Student: The target is a bacterial DUF5666 domain-containing protein, or possibly one domain of it: MKYLIAIVCVVFMWSAPSYAQHAHGGEKGPNGGPMEDVAGIDAELMTSGNKITINVFDPKTTKPVATKNFTAAVMIASGSTRETVTLAPQGDNSLQGDAKSPVTAGATITLTIKTADGQSGQAKFKK

The starting binder is a nanobody: QWQLVESGGGLVQAGGSLRLSCTASGFTTSFDLMGWYRQTAGNEREWVALIFDDGVITYADSVKGRFTISRDNAKNTVYLQMNSLKPEDTAVYYCTADLIREDGPIETYWGQGTPVTVSS

Here is the predicted structure of the unmutated complex.
């Protein structure tokens, strides 16, 4: 046993912050929103009325990741209606934008994101 | 068979302009998202500009104000107008097109790339 204390600390840190319960198989983020792995980061979706927020975390440590110089947009699809919203850096680790209409239950939200170091990807969420 | 066909690359002097185009052929539907990435020697591909089918556009900060993306949905074609070119814009430029279905995975298609060289 080469790393007895370090192994215990790592297991504890990984178990506590990254496991937010979520009955439908997807992982929940630190703020209770659905979370997806994309572009080398974890993206947590939060919606409130017209407002869409993506909170960004390190997938290994669950620490916040600064979103300065990130570029992102979401496409919101609900029935026959579709809207694309650009997201701008907000606070330290968030990206935020406002839709023209409230984001309704059952909407599919597709994130397109580029990180500051140039990694890019897409993730899908269901509200 | 589907393909993305790129054109318009080449050699240009600094301060000059180029217009890239990319046509998606062999598809029966339009794309939700089209755009351009670029790759310089020894580096990862980087996002340059993306355009959604509703006209929403995002640019990398390094090209904002100099590059203009546009698309013609009827022709499944995306364009990149590159003005005020700098030697730092020298790269291979890749066209991308995405199908974003309500159910199922996002399908991303890539072109073969078109070289752009900006000499001083």
């Amino acid at each position: 046993m080469k790393y007895l204390i370090a192994i215990v600390c790592v297991v504890f840190m990984w178990s506590a912050p990254s496991y937010a319960q979520h009955a439908h198989g997807g992982e929940k983020g630190p703020n209770g929103g659905p979370m997806e792995d994309v572009a080398g980061i974890d993206a947590e979706l939060m919606t409130s009325g017209n407002k869409i927020t993506i909170n960004v975390f390190d997938p290994k440590t669950t620490k916040p990741v600064a979103t300065k110089n990130f570029t992102a947009a979401v496409m919101i699809a609900s029935g026959s209606t579709r809207e694309t919203v650009t997201l701008a850096p907000q606070g330290d680790n968030s990206l935020q934008g406002d839709a023209k209409s409230p984001v309704t239950a059952g909407a599919t939200i597709t994130l397109t994101i580029k990180t500051a170091d140039g990694q890019s990807g897409q993730a899908k969420f269901k509200k | 068979q589907w393909q993305l066909v790129e054109s318009g690359g080449g050699l240009v002097q600094a301060g000059g302009s180029l217009r890239l185009s990319c046509t998606a052929s062999g598809f029966t539907t339009s794309f939700d998202l089209m755009g351009w990435y670029r790759q310089t020697a020894g580096n990862e591909r980087e996002w340059v500009a993306l355009i959604f089918d509703d006209g929403v556009i995002t640019y990398a900060d390094s090209v904002k104000g100099r590059f203009t993306i546009s698309r013609d949905n009827a022709k499944n074609t995306v364009y990149l107008q590159m003005n005020s070119l700098k030697p730092e814009d020298t790269a291979v430029y890749y066209c991308t097109a995405d199908l974003i279905r309500e159910d199922g995975p996002i399908e991303t298609y890539w072109g073969q790339g078109t070289p752009v060289t900006v000499s001083s």

How does it sit on the target?

Tutor: The structures and effects on binding here are a model's presumably reasonable guesses, not measurements. Numbering runs sequentially along each chain, without an antibody scheme.

The nanobody lies across a threonine-rich face of beta strands. In CDR1, Asp32 touches target Met75 and forms a salt bridge with target Arg82. Framework Trp47 covers target Thr71, Thr112, Ile113 and Lys114.

In CDR2, Phe52 rests on target Ala73 and Thr84, Asp53 pairs with target Arg82, Asp54 and Val56 meet target Thr84, and Thr58 meets target Thr71.

In CDR3, Asp98 hydrogen-bonds to target Gln122, Ile100 and Ile106 lie against the strands, and Arg101, Glu102 and Gly104 make backbone hydrogen bonds to target Lys124.

Student: Would Asp32Ile make the binder better?

Tutor: Probably not; it looks far worse. Isoleucine could in principle still touch target Met75, but it cannot keep the salt bridge to target Arg82. The mutant has no reliable predicted placement, which suggests that this charge pair helps anchor CDR1.

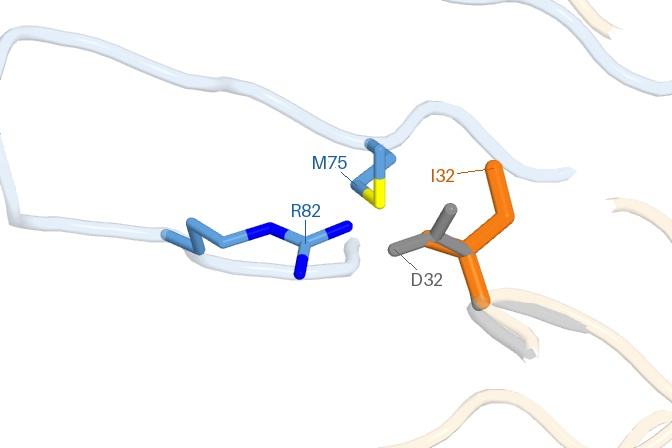
Asp32Ile laid onto the earlier pose near target Met75 and Arg82, with the old side chain gray, the new one orange and target residues blue. Each close-up shows one of several predicted models, with close polar atoms joined by dashes; the text goes by what most predictions agree on, which may be fewer bonds.

Student: Does Phe52Leu bring about stronger binding than that of the running best?

Tutor: No, predicted binding weakens sharply. The CDR2 ring lies over target Ala73 and Thr84, and with leucine the nanobody finds no convincing position. A smaller, branched side chain probably covers this patch less well.

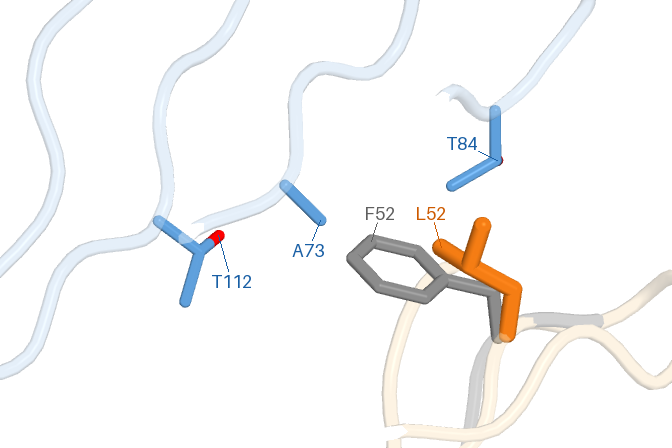
Phe52Leu laid onto the earlier pose, with target Ala73, Thr84 and Thr112.

Student: So if I introduce Ile106Gln, does binding go down?

Tutor: Yes, it is predicted to drop steeply. Ile106 in CDR3 nestles against target Thr110, Gln122 and Lys124, whereas the mutant's placement is uncertain. Those polar residues also have hydrocarbon portions, which may suit isoleucine better than an amide.

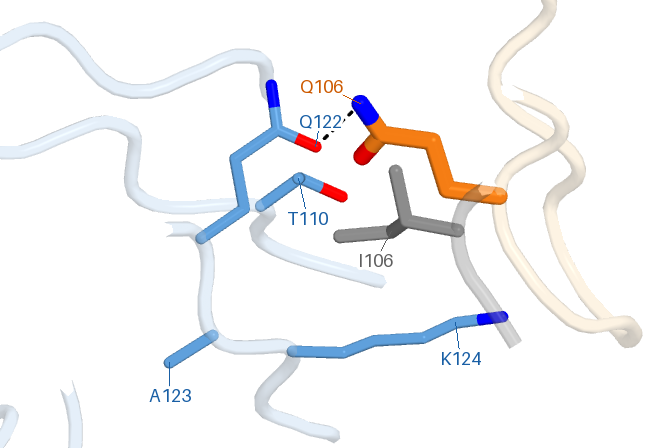
Ile106Gln with target Thr110, Gln122 and Lys124.

Student: How does Leu50Ile change affinity for the target?

Tutor: It probably leaves predicted affinity unchanged. Either isomer at this CDR2 position only grazes target Thr112. Binder Ala60 gains a contact with target Lys114, without evident benefit, so leucine stays.

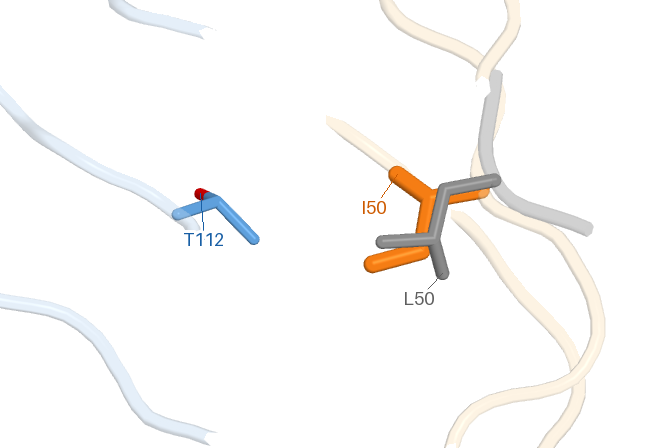
Leu50Ile beside target Thr112.

Student: Would Val56Ile improve the binder?

Tutor: Probably not; it looks unchanged. Both side chains lean on target Thr84 from CDR2, and the extra carbon appears to find nothing more to hold.

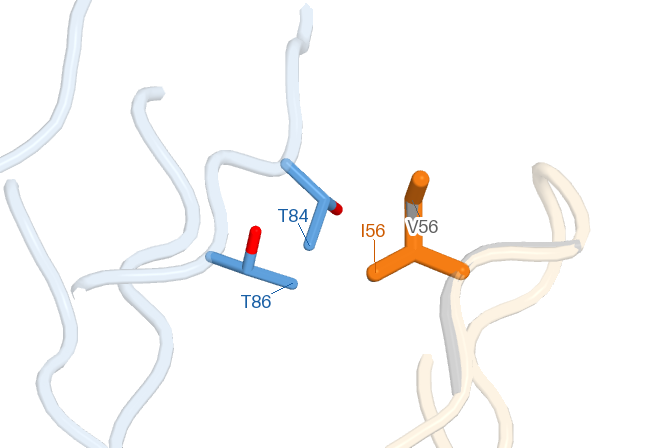
Val56Ile with target Thr84 and Thr86, the old binder laid onto the new pose.

Student: Does Ile100Thr give stronger binding than the running best?

Tutor: No, predicted binding is much weaker. Ile100 in CDR3 presses against target Met75 and Thr110, and with threonine no credible pose emerges. Threonine keeps the branching but is smaller and polar, so it probably covers the hydrophobic methionine poorly.

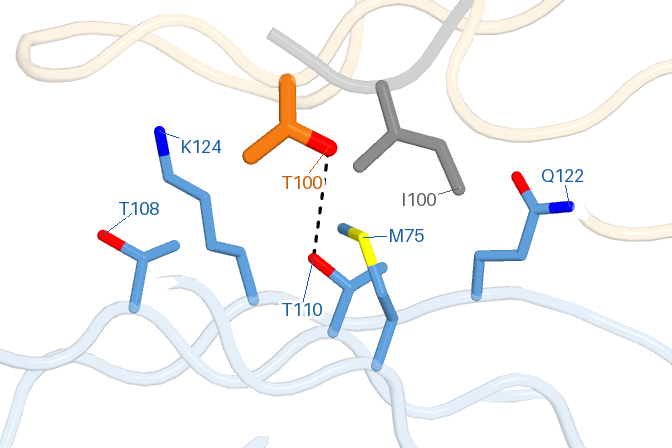
Ile100Thr with target Met75, Thr108 and Thr110.

Student: If I introduce Thr58Phe, does binding go down?

Tutor: No, modelled binding holds roughly steady. The ring extends this CDR2 contact from target Thr71 to Ala72 and Ala73 as well, but binder Trp47 loses touch with target Ile113. Gain and loss may cancel, and threonine stays.

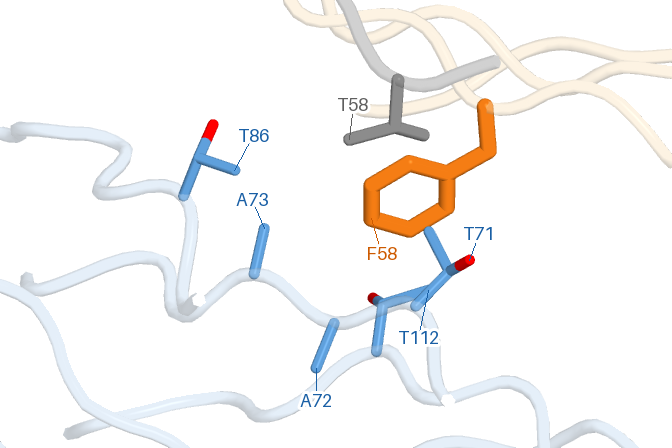
Thr58Phe with target Thr71, Ala72 and Ala73.

Student: What does Asp54Gln do to affinity?

Tutor: It lowers predicted affinity greatly. Asp54 in CDR2 hydrogen-bonds to both the backbone and the side chain of target Thr84. The mutant cannot be placed with confidence, perhaps because the longer, neutral glutamine cannot reproduce those bonds.

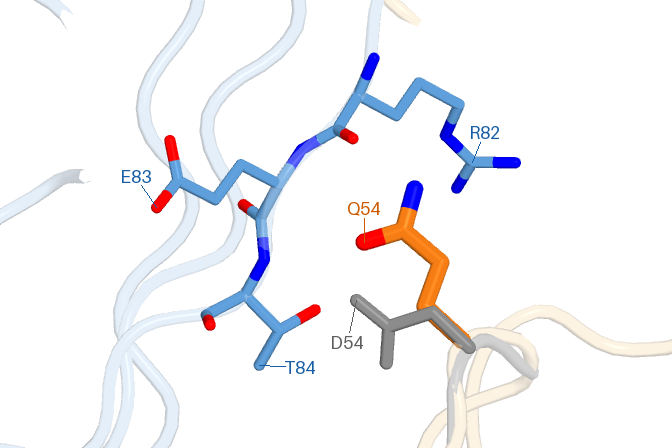
Asp54Gln laid onto the earlier pose, with target Arg82, Glu83 and Thr84.

Student: Would Asp98Ile make the binder better?

Tutor: Probably, yes; it looks far better, and this mutant becomes the running best. The CDR3 aspartate's hydrogen bond to target Gln122 gives way to a glancing touch, and binder Ile106 loses its contact with target Thr110, so the contacts do not explain the gain. Possibly a partly buried charge costs more than its hydrogen bond repays, or isoleucine steadies the base of the loop.

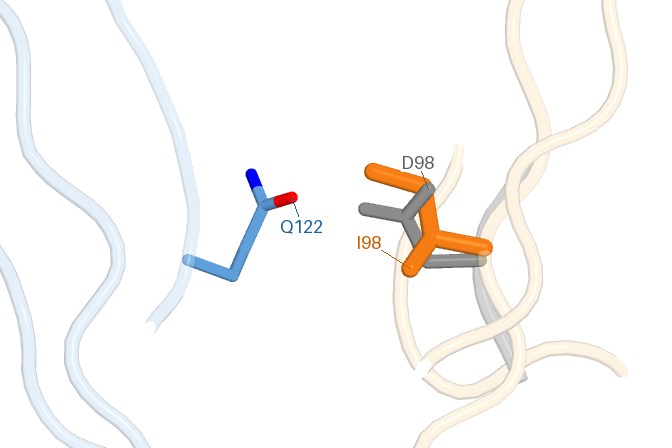
Asp98Ile beside target Gln122.

Student: With Ile98 carried forward, does Asp54Asn strengthen binding?

Tutor: No, modelled binding weakens. Asparagine is about the size of aspartate, yet it loses the hydrogen bonds to target Thr84 and merely brushes that residue. Since both amides do poorly, this CDR2 site seems to need the carboxylate itself.

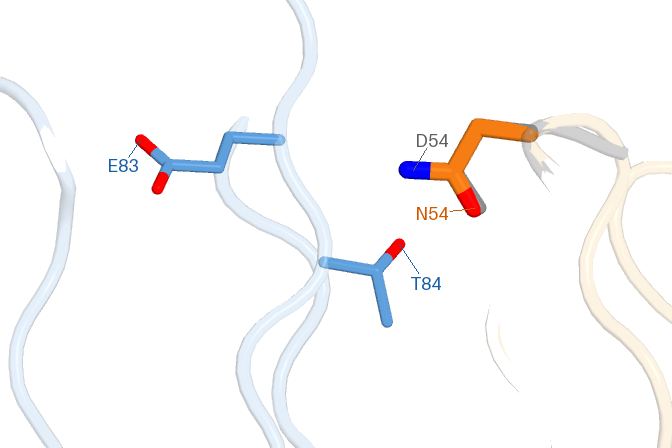
Asp54Asn with target Glu83 and Thr84, the old binder laid onto the new pose.

Student: So if I introduce Arg101Lys, does binding go down?

Tutor: No; computed binding is about equal. Both residues keep the hydrogen bond to target Lys124. It comes from the CDR3 backbone, which probably explains why exchanging positive side chains matters little.

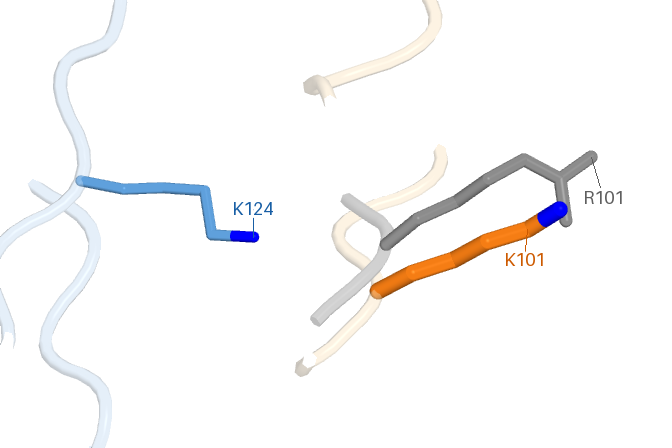
Arg101Lys beside target Lys124.

Student: How does Phe52Leu change affinity alongside Ile98?

Tutor: It lowers it heavily in the prediction. Without the ring on target Ala73 and Thr84, there is again no dependable pose. The improvement in CDR3 apparently cannot make up for this loss in CDR2.

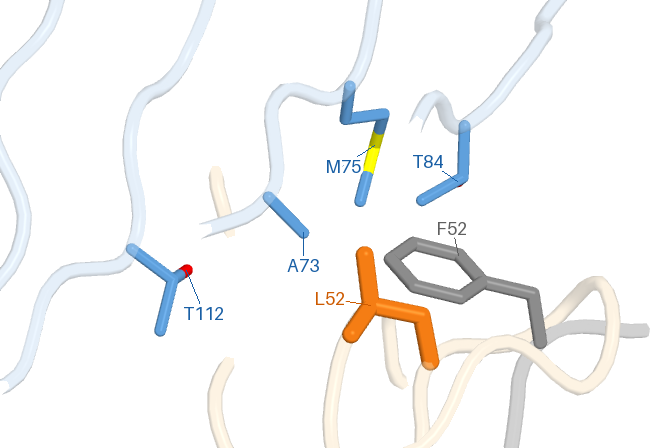
Phe52Leu with target Ala73, Met75, Thr84 and Thr112.

Student: Would Asp53Gln make a better binder?

Tutor: Probably not; expected affinity stays about the same. Although Asp53 pairs with target Arg82 in the starting design, it has no persistent contact in the running best, and neither does glutamine. This CDR2 charge seems dispensable here, though aspartate is kept.

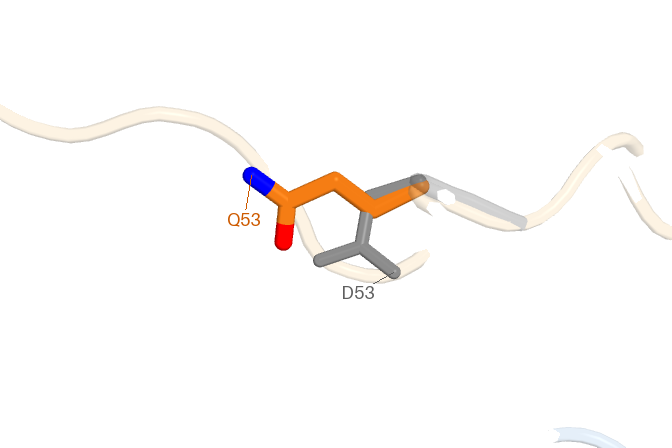
Asp53Gln, the old binder laid onto the new pose, with no target residue near enough to draw.

Student: Does Phe52Met bring about stronger binding than the running best?

Tutor: No, computed binding is far weaker. Methionine is hydrophobic and flexible, but no trustworthy arrangement replaces the ring's contacts with target Ala73 and Thr84. Together with leucine, it suggests that this CDR2 position needs a flat aromatic shape.

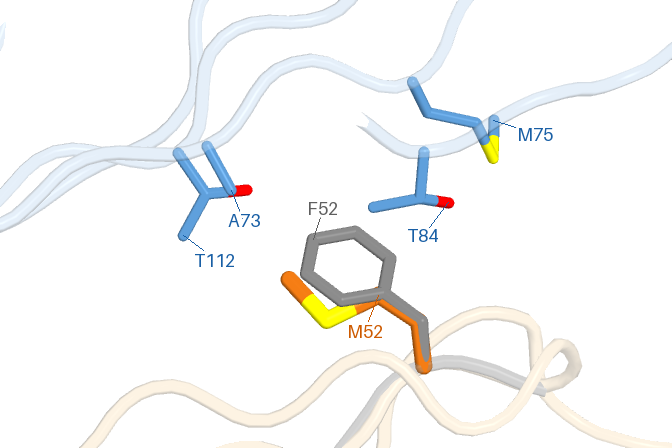
Phe52Met laid onto the earlier pose, with target Ala73, Met75, Thr84 and Thr112.

Student: If I put in Ile106Leu, does binding fall?

Tutor: Yes, modelled binding falls a long way. This CDR3 residue keeps target Gln122 but trades target Lys124 for Thr110, while binder Phe52 gains target Thr112. With glutamine also doing badly, isoleucine's particular shape may matter, perhaps for lying against the lysine that the loop's backbone holds.

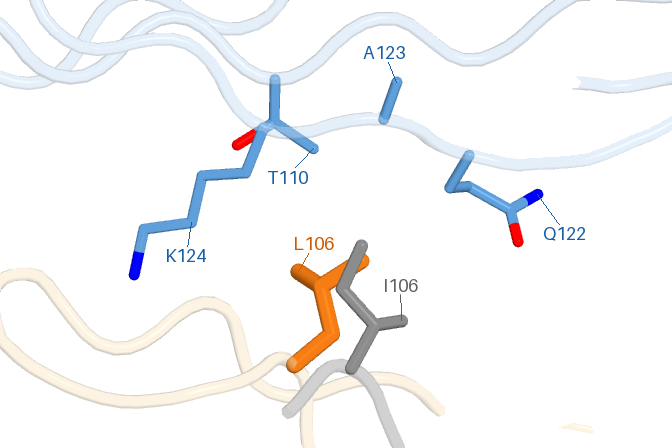
Ile106Leu with target Thr110, Gln122 and Lys124.

Student: How does Gly104Trp change affinity for the target?

Tutor: It is predicted to lower it. The backbone hydrogen bond to target Lys124 survives, so the contacts offer no explanation. Glycine may allow a CDR3 turn that bulky tryptophan strains.

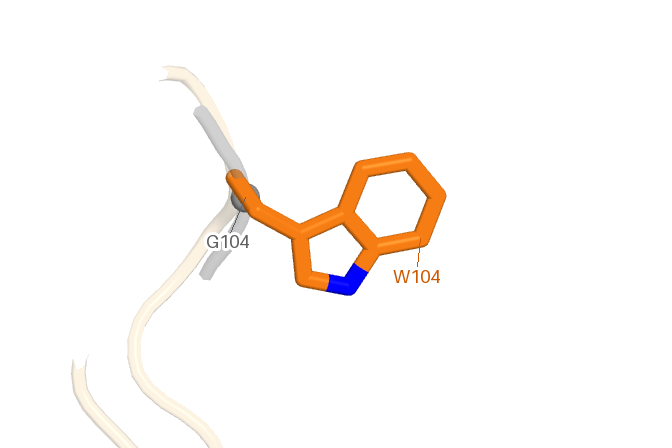
Gly104Trp, with no target residue near enough to draw.

Student: Would Ile57Ala improve the binder?

Tutor: Probably, yes, and Ala57 joins Ile98 in the running best. The CDR2 isoleucine only skims target Thr86, and alanine makes no lasting contact, but binder Phe52 now also reaches target Met75 and Thr112. Trimming the side chain may let the loop settle differently.

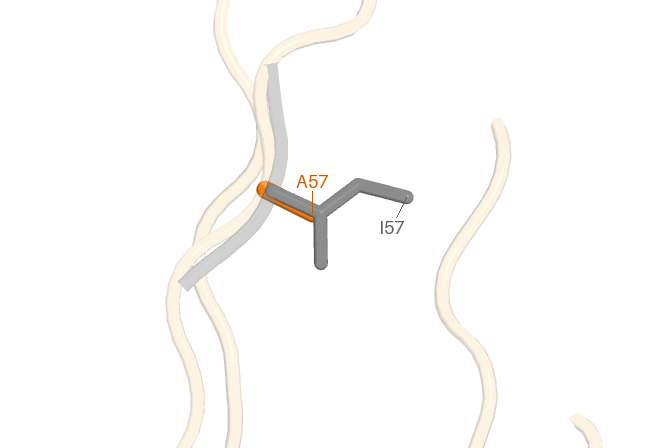
Ile57Ala, with no target residue close enough to show.

Student: Does Thr58Leu give stronger binding than the running best?

Tutor: Yes, stronger binding is predicted, and the replacement is kept. Where threonine meets only target Thr71, leucine also spans target Ala72 and Ala73. Binder Leu33 gains target Thr112, while binder Phe52 gives up target Met75 and Thr112. Phenylalanine at binder position 58 reaches the same patch without benefit, so leucine may fit better, although the two sit in different backgrounds.

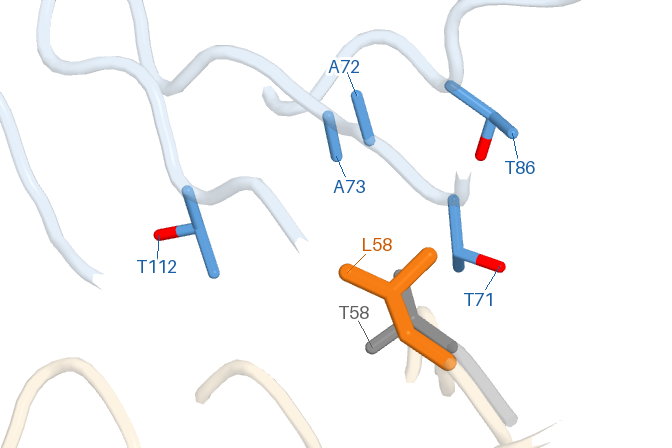
Thr58Leu with target Thr71, Ala72 and Ala73.

Student: Which design ranks highest overall?

Tutor: Ile57Ala/Thr58Leu/Asp98Ile, which has a confidently modelled interface and is predicted to bind far better than the start. Its sequence is: QWQLVESGGGLVQAGGSLRLSCTASGFTTSFDLMGWYRQTAGNEREWVALIFDDGVALYADSVKGRFTISRDNAKNTVYLQMNSLKPEDTAVYYCTAILIREDGPIETYWGQGTPVTVSS

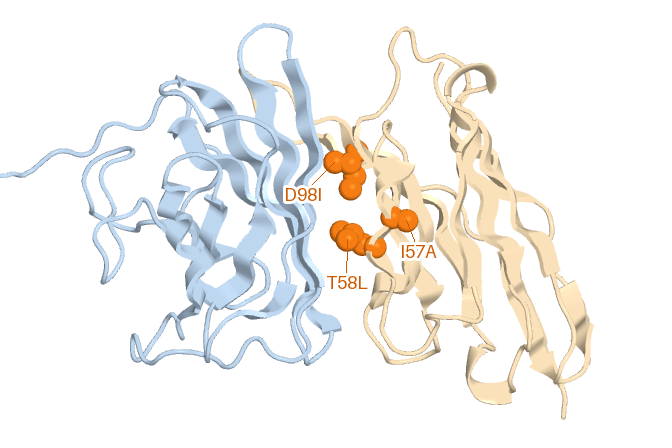
The whole final complex, with the target pale blue, the binder pale orange and the Ile57Ala/Thr58Leu/Asp98Ile side chains as orange spheres.

Student: So what does this target want from a binder?

Tutor: The predictions favor well-fitted hydrophobic side chains across its strands, held by a few polar anchors. On the binder, that means an aromatic Phe52 over target Ala73 and Thr84, Ile100 on target Met75 and Thr110, and Ile106 against target Gln122 and Lys124. The anchors are the carboxylates of Asp32, facing target Arg82, and Asp54, facing target Thr84. Binder Trp47 and the CDR3 backbone bonds to target Lys124 also remain in the interface, though no mutant isolates their worth.

The predictions also prefer isoleucine to aspartate at binder position 98, by a wide margin, along with a small alanine at 57 and leucine at 58. Modest replacements at 50, 53, 56 and 101 make little difference. The predictions argue against removing the charge at 32 or 54, giving up the ring at 52, putting polar residues at 100 or 106, or placing tryptophan at 104. Even leucine is disfavored at 106, so shape appears to count as well as hydrophobicity.